Scientist: The target is a polymerase nucleotidyl transferase domain-containing protein from the Patescibacteria group.

Target sequence: MDLQTIKQQALPVLKKHRVSRAAVFGSAVQGEMTAESDVDFLVELPNDVHGFDYIALKLDLEDELKKSLGRDVDVVEYKLIKPSLKSYILPTQMPIY

Starting antibody Fv: VH: EVKLVESGGGLVQPGGSLTLSCATSGFTLGFYYMYWVRQTPEKRLEWVAYIEVYDDDTYYSDAVKGRFTISRDNAKNTLFLQMSRLKSEDTAVYYCARFWMMNMDYWGQGTSVTVSS VL: DVVMTQTPLSLPVSLGDQASISCRSSQSLLDPDGNNLLHWYLQKPGQSPKLLIYKASNRASGVPDRFSGSGSGTDFTLKISRVEAEDLGVYFCSQGLNIDPVTFGGGTKLEIK

Computed backbone of the complex, before any changes:
Amino acid sequence: MDLQTIKQQALPVLKKHRVSRAAVFGSAVQGEMTAESDVDFLVELPNDVHGFDYIALKLDLEDELKKSLGRDVDVVEYKLIKPSLKSYILPTQMPIY
Amino acid sequence: EVKLVESGGGLVQPGGSLTLSCATSGFTLGFYYMYWVRQTPEKRLEWVAYIEVYDDDTYYSDAVKGRFTISRDNAKNTLFLQMSRLKSEDTAVYYCARFWMMNMDYWGQGTSVTVSS
Amino acid sequence: DVVMTQTPLSLPVSLGDQASISCRSSQSLLDPDGNNLLHWYLQKPGQSPKLLIYKASNRASGVPDRFSGSGSGTDFTLKISRVEAEDLGVYFCSQGLNIDPVTFGGGTKLEIK
């Protein structure tokens, strides 16, 4: 699955969940993706969702992305990237929007 | 097409100030690390400053730390370098560069800064 | 800082010659994914630097196949199989493994003898 297909299939799911900023990172961007590889997403989630609603939003997003792409996904929030990993992840992101 | 255009260079006396601009197009500025890199009269390339994505933390070479400020206006697709307390050693051509996939994949054409009495 | 050392500093050639430029880093440039984060830039006369080779061996878009990059770890080579007039300029290697700071070699000027 190539990056353009990932963008096209992920975009409606991301918009449905009110994601304000999104990118792909990891092996899918660096040309190391296999048929079994997870797709890693960076997202900015809505600021006005808290508590159980926030947890539900994130889990629904991951589930719907998995269904849309037909493979496992990881959703990482920009604000939660471990500081030690920022310099490896962020310079290699491929923006969706 | 990715495009970077620097401006604002010129002749300035030691101790003076200057602000460089880098107009960008063909990509979303706020999603990319951006660098200022300078080329000395001896033709050496030296990093000056960079700004990271998302929280926009800024980083500076020891040669300019405390004197230069990198910033950007993502809505206007413009990167800036504010330079103060300029020294003769700051004389160089200044490039803005997009940093992606751990390399500088696009460079502007540069703007010349000369610090001389 | 990762120190980048280029040799030679000046490389006079005749058109049609093979050219070879060496770049050595003070530490390994392998990233956790096994990529060599060594890049080559060409600055033609009167122009800004432009990406030529990325990750040691991959040609940037529009770069002719007479350019090839090789090497791993700390030792890297750029080769031009048949030098053309448009290849003249200064070649810089750079490492992208440690981005704070990114560092450059001192440059190699390719010129007609």

Colleague: Every structure and outcome here is a computed prediction, with no measured affinity behind it.

Scientist: Numbering each chain sequentially, we begin with heavy Tyr33 to Trp and heavy Tyr54 to Trp. Tyr33 rests on target Leu90 and Pro91, while Tyr54 lies against target Arg21, Glu44, Tyr78 and Lys79 and hydrogen-bonds to Glu44. What happens?

Colleague: Predicted binding is sharply reduced, and no reliable pose emerges. The larger rings may not fit, and tryptophan lacks tyrosine's hydroxyl. The starting design remains the parent.

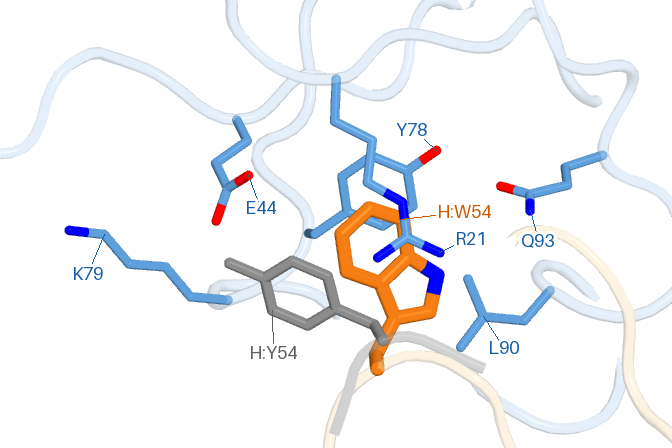
Heavy Tyr54 to Trp, laid onto the parent's pose near target Arg21, Glu44 and Tyr78, with the old side chain gray, the new one orange and target residues blue. In every panel, a dashed line is a polar contact in that particular model; the text counts only contacts that most of the models share.

Scientist: What about light Asn98 to Pro and light Asp100 to Gln, in CDR-L3? Neither original residue has a steady contact.

Colleague: The modelled interface improves, making this the parent. Pro98 settles against target Ser87 and Tyr88, while Gln100 makes no lasting contact. Heavy Asp57 also gains a salt bridge to target Lys86. Proline may stiffen the loop and offer a nonpolar surface, though the pair shares the credit.

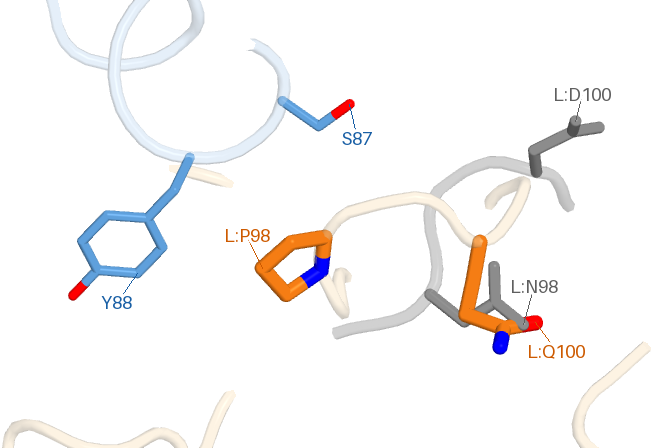
Light Asn98 to Pro and Asp100 to Gln near target Ser87 and Tyr88, with the old binder laid onto the new pose.

Scientist: Next come heavy Tyr54 to Gln and heavy Met102 to Gly. Tyr54 has its contacts around target Glu44, and Met102, in CDR-H3, touches target Tyr88 and Pro91.

Colleague: That is predicted to bind far worse, so the parent stays. Gln54 keeps only target Tyr78, and Gly102 has no steady partner. Removing a ring and a long hydrophobic side chain probably leaves both patches poorly covered.

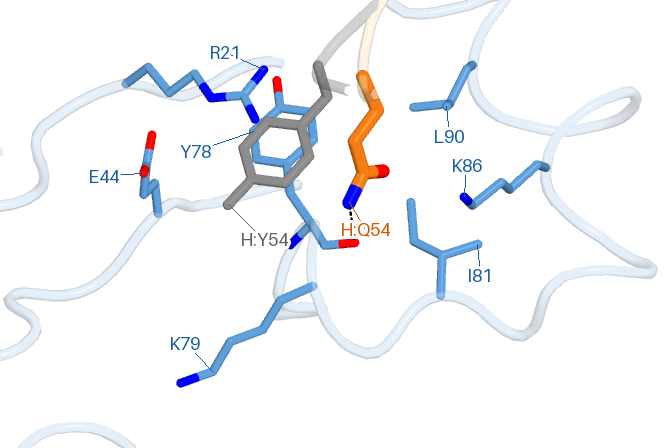
Heavy Tyr54 to Gln among target Arg21, Glu44, Tyr78 and Lys79.

Scientist: And heavy Tyr32 to Phe with light Asp33 to Tyr? Tyr32 sits on target Pro95, and Asp33 hydrogen-bonds to target Tyr88.

Colleague: Predicted binding is essentially unchanged, and the parent is kept. Phe32 still covers Pro95, suggesting that the ring is what serves there. Light Tyr33 trades the hydrogen bond for packing against Tyr88, and heavy Asp57 loses its salt bridge.

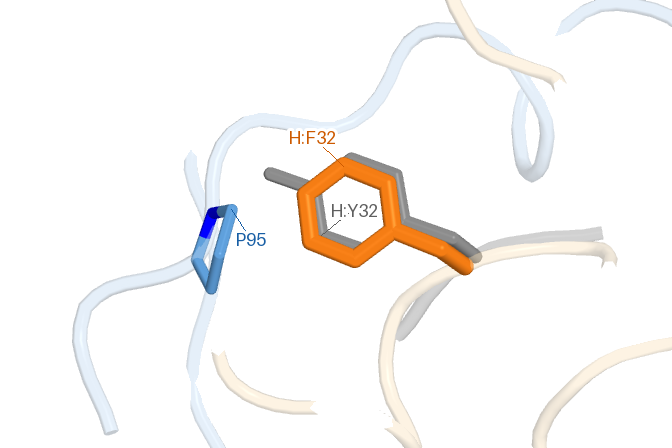
Heavy Tyr32 to Phe beside target Pro95.

Scientist: Now take heavy Phe31 to Met and heavy Val53 to Thr. Phe31, in CDR-H1, touches target Arg21, Ala23, Gln93, Pro95 and Tyr97, with a backbone hydrogen bond to Gln93. Val53, in CDR-H2, meets target Leu90.

Colleague: The predicted effect is positive, and both carry forward. Met31 touches less but keeps Arg21, Pro95 and the backbone bond. Thr53 stays on Leu90 and adds a hydrogen bond to Arg21, although heavy Asp55 loses its salt bridge to target Lys86. The flexible methionine or the new hydroxyl could be responsible.

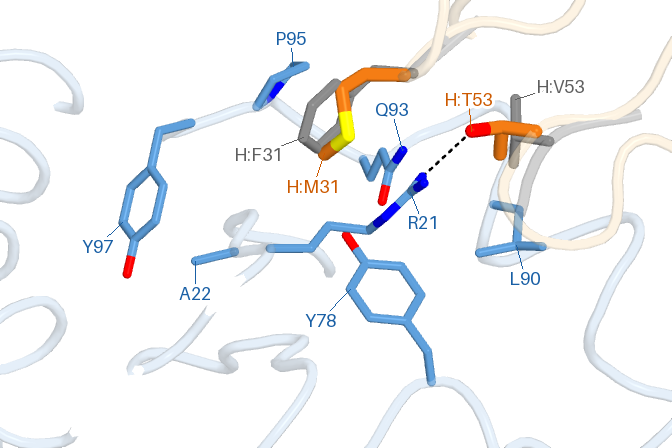
Heavy Phe31 to Met and Val53 to Thr near target Arg21, Leu90, Gln93 and Pro95.

Scientist: This round combines heavy Gly30 to Gln, heavy Tyr54 to Asp, light Asp31 to Phe and light Ile99 to Met. Gly30 grazes target Arg21, and Tyr54 engages target Arg21, Tyr78 and Glu44. Asp31 has no steady contact, and Ile99 touches target Ser87.

Colleague: The modelled interface deteriorates greatly, and none is kept. Asp54 forms a salt bridge with Arg21, light Phe31 reaches target Tyr88, and Met99 adds a backbone hydrogen bond to Ser87. But Gln30 finds no partner, and heavy Met31 and Thr53 both lose Arg21. The gains apparently cannot make up for the disruption around position 54.

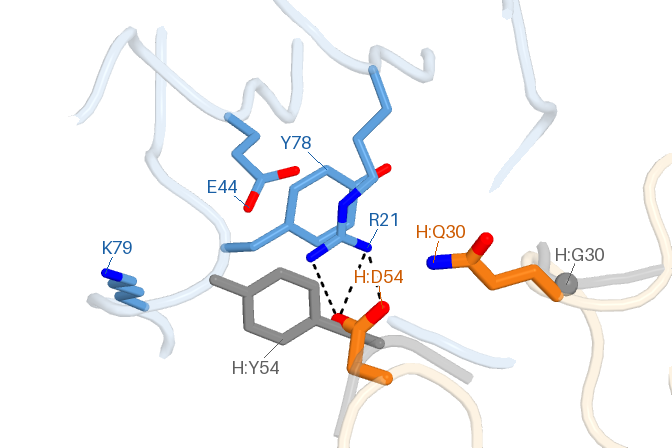
Heavy Tyr54 to Asp and Gly30 to Gln near target Arg21, Glu44 and Tyr78.

Scientist: Suppose heavy Tyr54 to Asp is paired with heavy Met101 to His. Tyr54 bonds to target Glu44. Met101 lies against target Val29, Gln30 and Thr92, and its backbone bonds to that of target Pro91.

Colleague: That is predicted to be very damaging, with no dependable pose, so the parent stands. Aspartate would bring a negative charge toward Glu44, and histidine may fit less readily than pliable methionine.

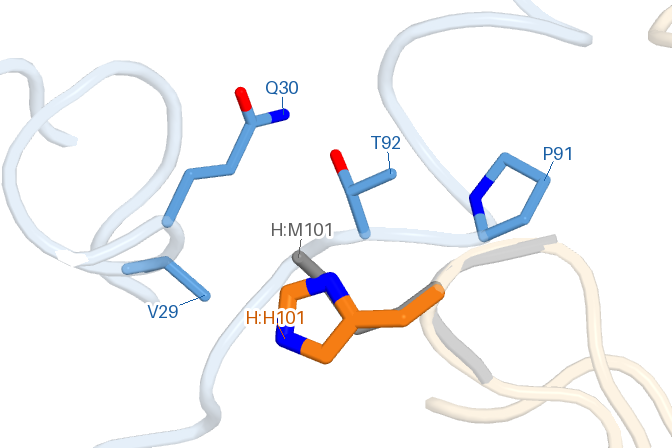
Heavy Met101 to His beside target Val29, Gln30, Pro91 and Thr92.

Scientist: How do light Pro98 to Ile and light Ile99 to Tyr fare? Both current residues touch target Ser87, and Pro98 also meets target Tyr88.

Colleague: Predicted binding is reduced, and we keep the parent. Those contacts persist, Tyr99 adds a hydrogen bond to the backbone of target Ser84, and heavy Asp55 regains target Lys86, while heavy Met102 loses Tyr88. The contacts don't clearly explain the drop, though losing proline's rigidity might contribute.

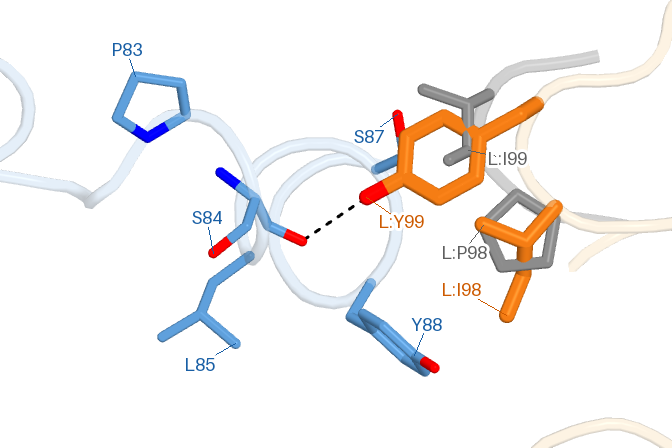
Light Ile99 to Tyr and Pro98 to Ile near target Ser84, Ser87 and Tyr88.

Scientist: Then there is heavy Glu52 to Tyr with heavy Thr53 to Leu. Glu52 forms a salt bridge with target Lys86, while Thr53 bonds to target Arg21 and touches target Leu90.

Colleague: The predicted effect is strongly negative, so both are dropped. Tyr52 lies against Lys86 and Leu90, and Leu53 keeps only Leu90. Packing is probably a poor substitute for an acid opposite the lysine, and the added bulk may crowd the loop.

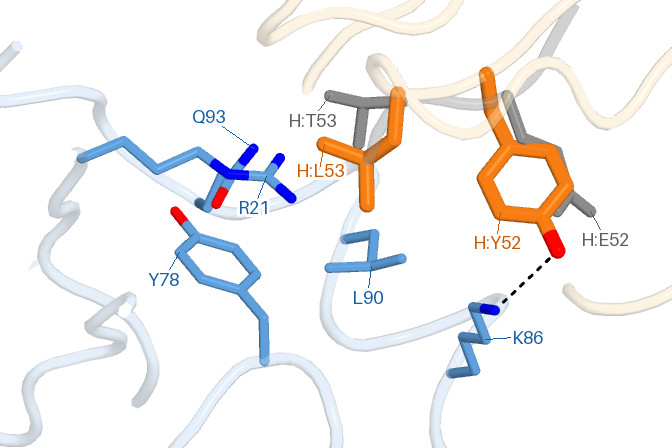
Heavy Thr53 to Leu and Glu52 to Tyr near target Arg21, Lys86 and Leu90.

Scientist: Consider heavy Gly30 to Asp, Met31 to Ala, Tyr54 to Trp and Phe99 to Gly. On the target, Gly30 skims Arg21, Met31 contacts Arg21, Gln93 and Pro95, Tyr54 contacts Arg21, Glu44 and Tyr78, and Phe99 covers Pro91.

Colleague: This variant is predicted to bind much worse and has no trustworthy pose, so the parent holds. Alanine and glycine strip away surface that covered the target's prolines, a plausible cost, but the individual effects can't be separated.

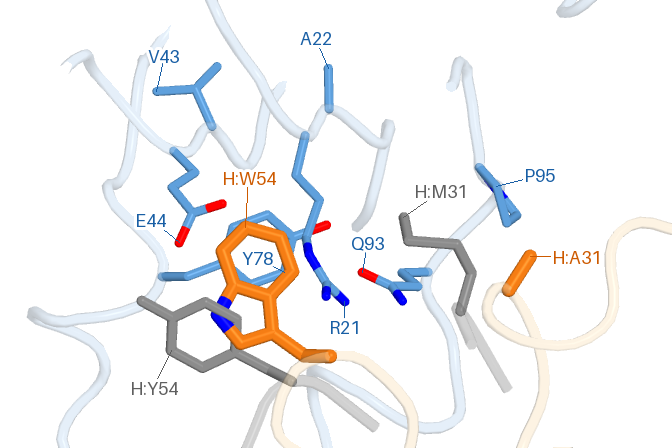
Heavy Tyr54 to Trp and Met31 to Ala, laid onto the parent's pose near target Arg21, Glu44, Tyr78 and Pro95.

Scientist: What of heavy Tyr54 to Asn, heavy Asp57 to Asn, light Asp33 to Ala and light Ile99 to Leu? Tyr54 bonds to target Glu44, Asp57 pairs with target Lys86, Asp33 now lacks a steady contact, and Ile99 touches target Ser87.

Colleague: Predicted binding is greatly reduced, leaving the parent in place. Asn54 bonds to target Arg21 and touches target Tyr78 and Leu90, but misses Glu44, and heavy Thr53 loses its bond to Arg21. Asn57 only brushes Lys86, which heavy Asp55 picks up. The light-chain contacts hardly change, so the missing tyrosine is the likeliest cause.

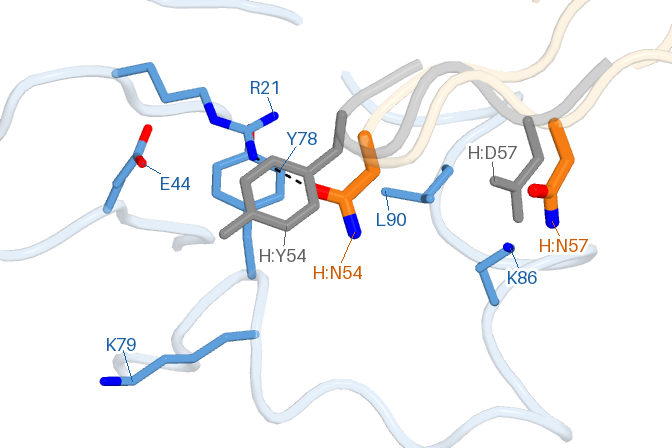
Heavy Tyr54 to Asn and Asp57 to Asn near target Arg21, Glu44, Tyr78 and Lys86.

Scientist: Another round brings heavy Thr53 to Ala, heavy Asp57 to Gln, light Asp31 to Pro and light Ile99 to Val. Thr53 contacts target Arg21 and Leu90, and Asp57 pairs with target Lys86. Asp31 has no steady partner, and Ile99 rests on target Ser87.

Colleague: The set is predicted to be advantageous and becomes the parent. Ala53 only grazes target Leu90 and Gln93, Gln57 and Pro31 make no lasting contact, and Val99 keeps Ser87. The gains appear in neighbors: heavy Met31 reaches target Tyr78, heavy Tyr54 adds a backbone hydrogen bond to Arg21, and heavy Asp55 pairs with Lys86. A smaller residue at 53 may let the loop settle, though no substitution is isolated.

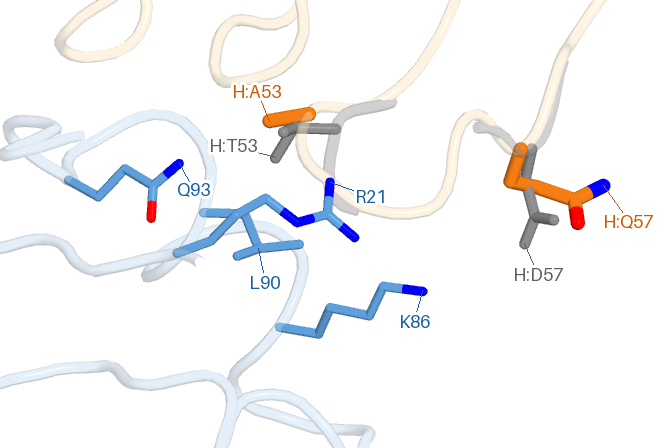
Heavy Thr53 to Ala and Asp57 to Gln near target Arg21, Lys86, Leu90 and Gln93.

Scientist: What follows from heavy Tyr33 to Asn and heavy Glu52 to Asp? Tyr33 covers target Leu90 and Pro91, and Glu52 pairs with target Lys86.

Colleague: The modelled interface deteriorates severely, with no convincing pose, and neither is adopted. Asparagine probably covers that hydrophobic patch poorly, and aspartate keeps the charge but may lack the reach.

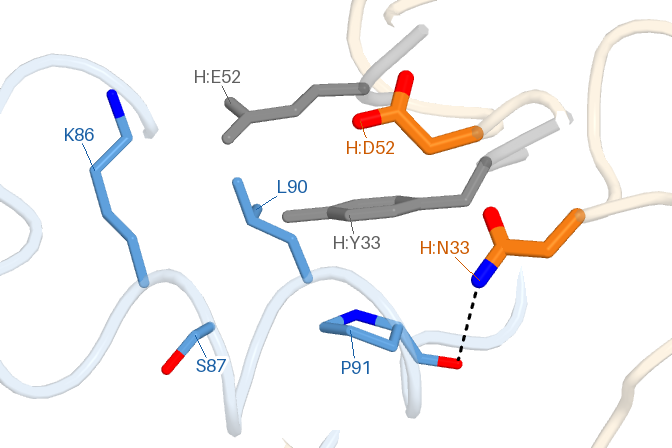
Heavy Tyr33 to Asn and Glu52 to Asp near target Lys86, Leu90 and Pro91.

Scientist: And heavy Tyr54 to Glu with light Val99 to Ile? Tyr54 packs against target Arg21, Glu44 and Tyr78, hydrogen-bonding to Arg21 and Glu44. Val99 touches target Ser87.

Colleague: The pair is predicted to bind far worse, so the parent continues. Glu54 forms a salt bridge with Arg21 and touches target Tyr78 and Leu90, but loses Glu44, and heavy Met31 loses Tyr78. Ile99 only skims target Ser87 and Tyr88. Since earlier parents carried that isoleucine, suspicion falls mainly on position 54, where a salt bridge seems unable to replace tyrosine.

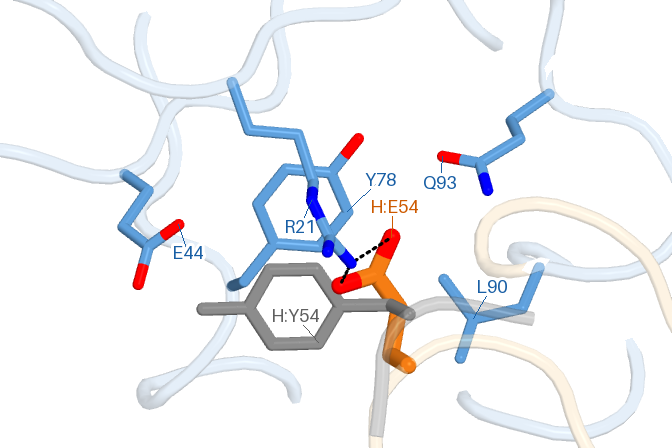
Heavy Tyr54 to Glu among target Arg21, Glu44, Tyr78 and Leu90.

Scientist: Now for heavy Tyr54 to Phe and heavy Met102 to Ile. Tyr54 bonds to target Arg21 and Glu44, and Met102 spans target Tyr88, Pro91 and Thr92.

Colleague: The predicted effect is heavily negative, no credible pose is found, and the parent is retained. Phenylalanine keeps the ring, so the hydroxyl may matter, presumably for bonding to Glu44. Branched isoleucine could also fit poorly at 102.

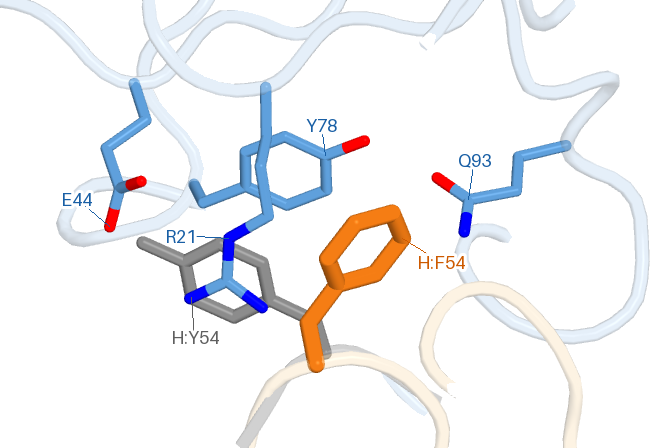
Heavy Tyr54 to Phe, laid onto the parent's pose near target Arg21, Glu44 and Tyr78.

Scientist: What about heavy Met31 to Thr, Trp100 to His, Met101 to Tyr and Met102 to Tyr? On the target, Met31 touches Arg21, Tyr78 and Pro95, and both it and Trp100 bond to Gln93. Met101 contacts Val29, Gln30, Pro91 and Thr92, and Met102 contacts Tyr88, Pro91 and Thr92.

Colleague: Predicted binding is much reduced, so all are discarded. The CDR-H3 contacts survive, and Tyr101 and Tyr102 even add hydrogen bonds to the backbones of target Gly26 and Tyr88, respectively. However, Thr31 loses Arg21 and Tyr78, and heavy Tyr54 loses its backbone bond to Arg21 and its packing against target Glu44. Loosening that region may outweigh the new bonds.

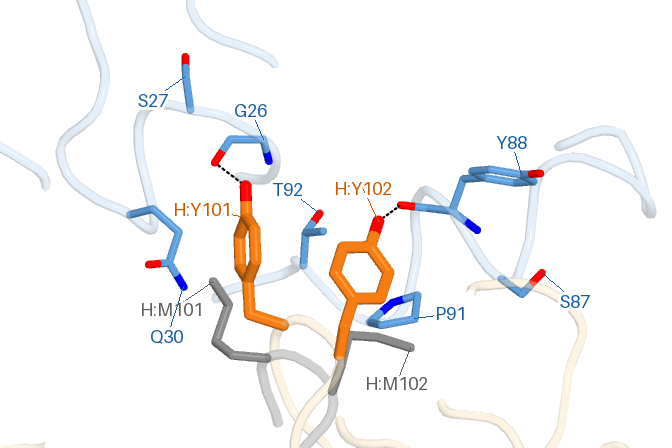
Heavy Met101 to Tyr and Met102 to Tyr near target Gly26, Gln30, Tyr88, Pro91 and Thr92.

Scientist: How about heavy Tyr32 to Ser and heavy Tyr54 to Arg? Tyr32 lies on target Pro95, and Tyr54 against target Arg21, Glu44 and Tyr78.

Colleague: Together they are predicted to be highly damaging, with no reliable pose, and the parent stays. Serine removes the ring over Pro95. Arginine could in principle pair with Glu44, but might be repelled by Arg21.

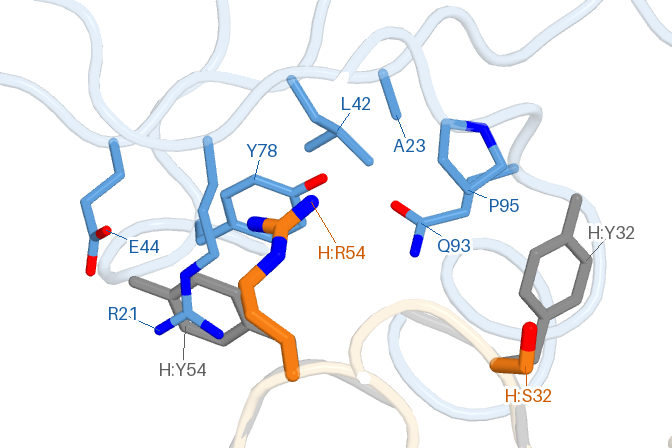
Heavy Tyr54 to Arg and Tyr32 to Ser, laid onto the parent's pose near target Arg21, Glu44, Tyr78 and Pro95.

Scientist: Which design comes out best overall?

Colleague: The parent from round twelve, which has a confidently modelled interface and is predicted to bind far better than the start. It carries heavy Met31, Ala53 and Gln57, and light Pro31, Pro98, Val99 and Gln100.

Final sequences: VH: EVKLVESGGGLVQPGGSLTLSCATSGFTLGMYYMYWVRQTPEKRLEWVAYIEAYDDQTYYSDAVKGRFTISRDNAKNTLFLQMSRLKSEDTAVYYCARFWMMNMDYWGQGTSVTVSS VL: DVVMTQTPLSLPVSLGDQASISCRSSQSLLPPDGNNLLHWYLQKPGQSPKLLIYKASNRASGVPDRFSGSGSGTDFTLKISRVEAEDLGVYFCSQGLPVQPVTFGGGTKLEIK

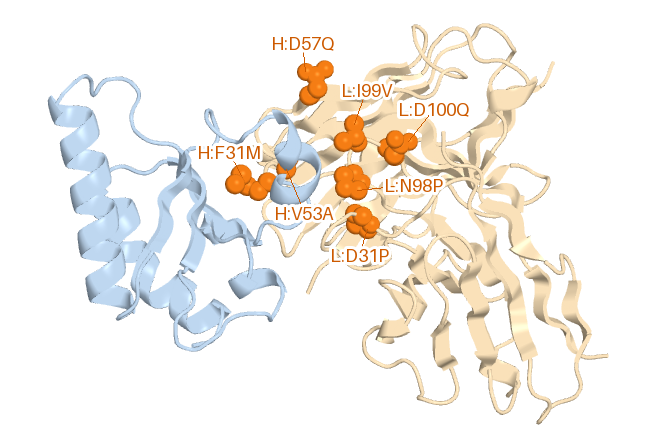
The final complex, with the target pale blue, the binder pale orange and side chains that differ from the start as orange spheres.

Scientist: So what does this target want from a binder?

Colleague: The predictions favor tyrosine at heavy 54, with its ring against target Arg21 and Tyr78 and a hydrogen bond to target Glu44. Every variant replacing it is predicted to bind far worse, although each has other substitutions too. Nearby, they favor methionine at heavy 31, a small residue at heavy 53, and heavy Glu52 and Asp55 facing target Lys86.

The target's prolines appear to want nonpolar cover: an aromatic ring at heavy 32 for Pro95, and heavy Tyr33, Phe99 and Met102 for Pro91. Heavy Trp100 and Met101 bond to the target backbone at Gln93 and Pro91, while compact light Pro98 and Val99 suit the helix bearing target Ser87 and Tyr88. The predictions argue against shrinking the side chains that cover the prolines, adding bulk at heavy 52 and 53, or gaining a hydrogen bond or salt bridge at the expense of the fit around heavy Tyr54.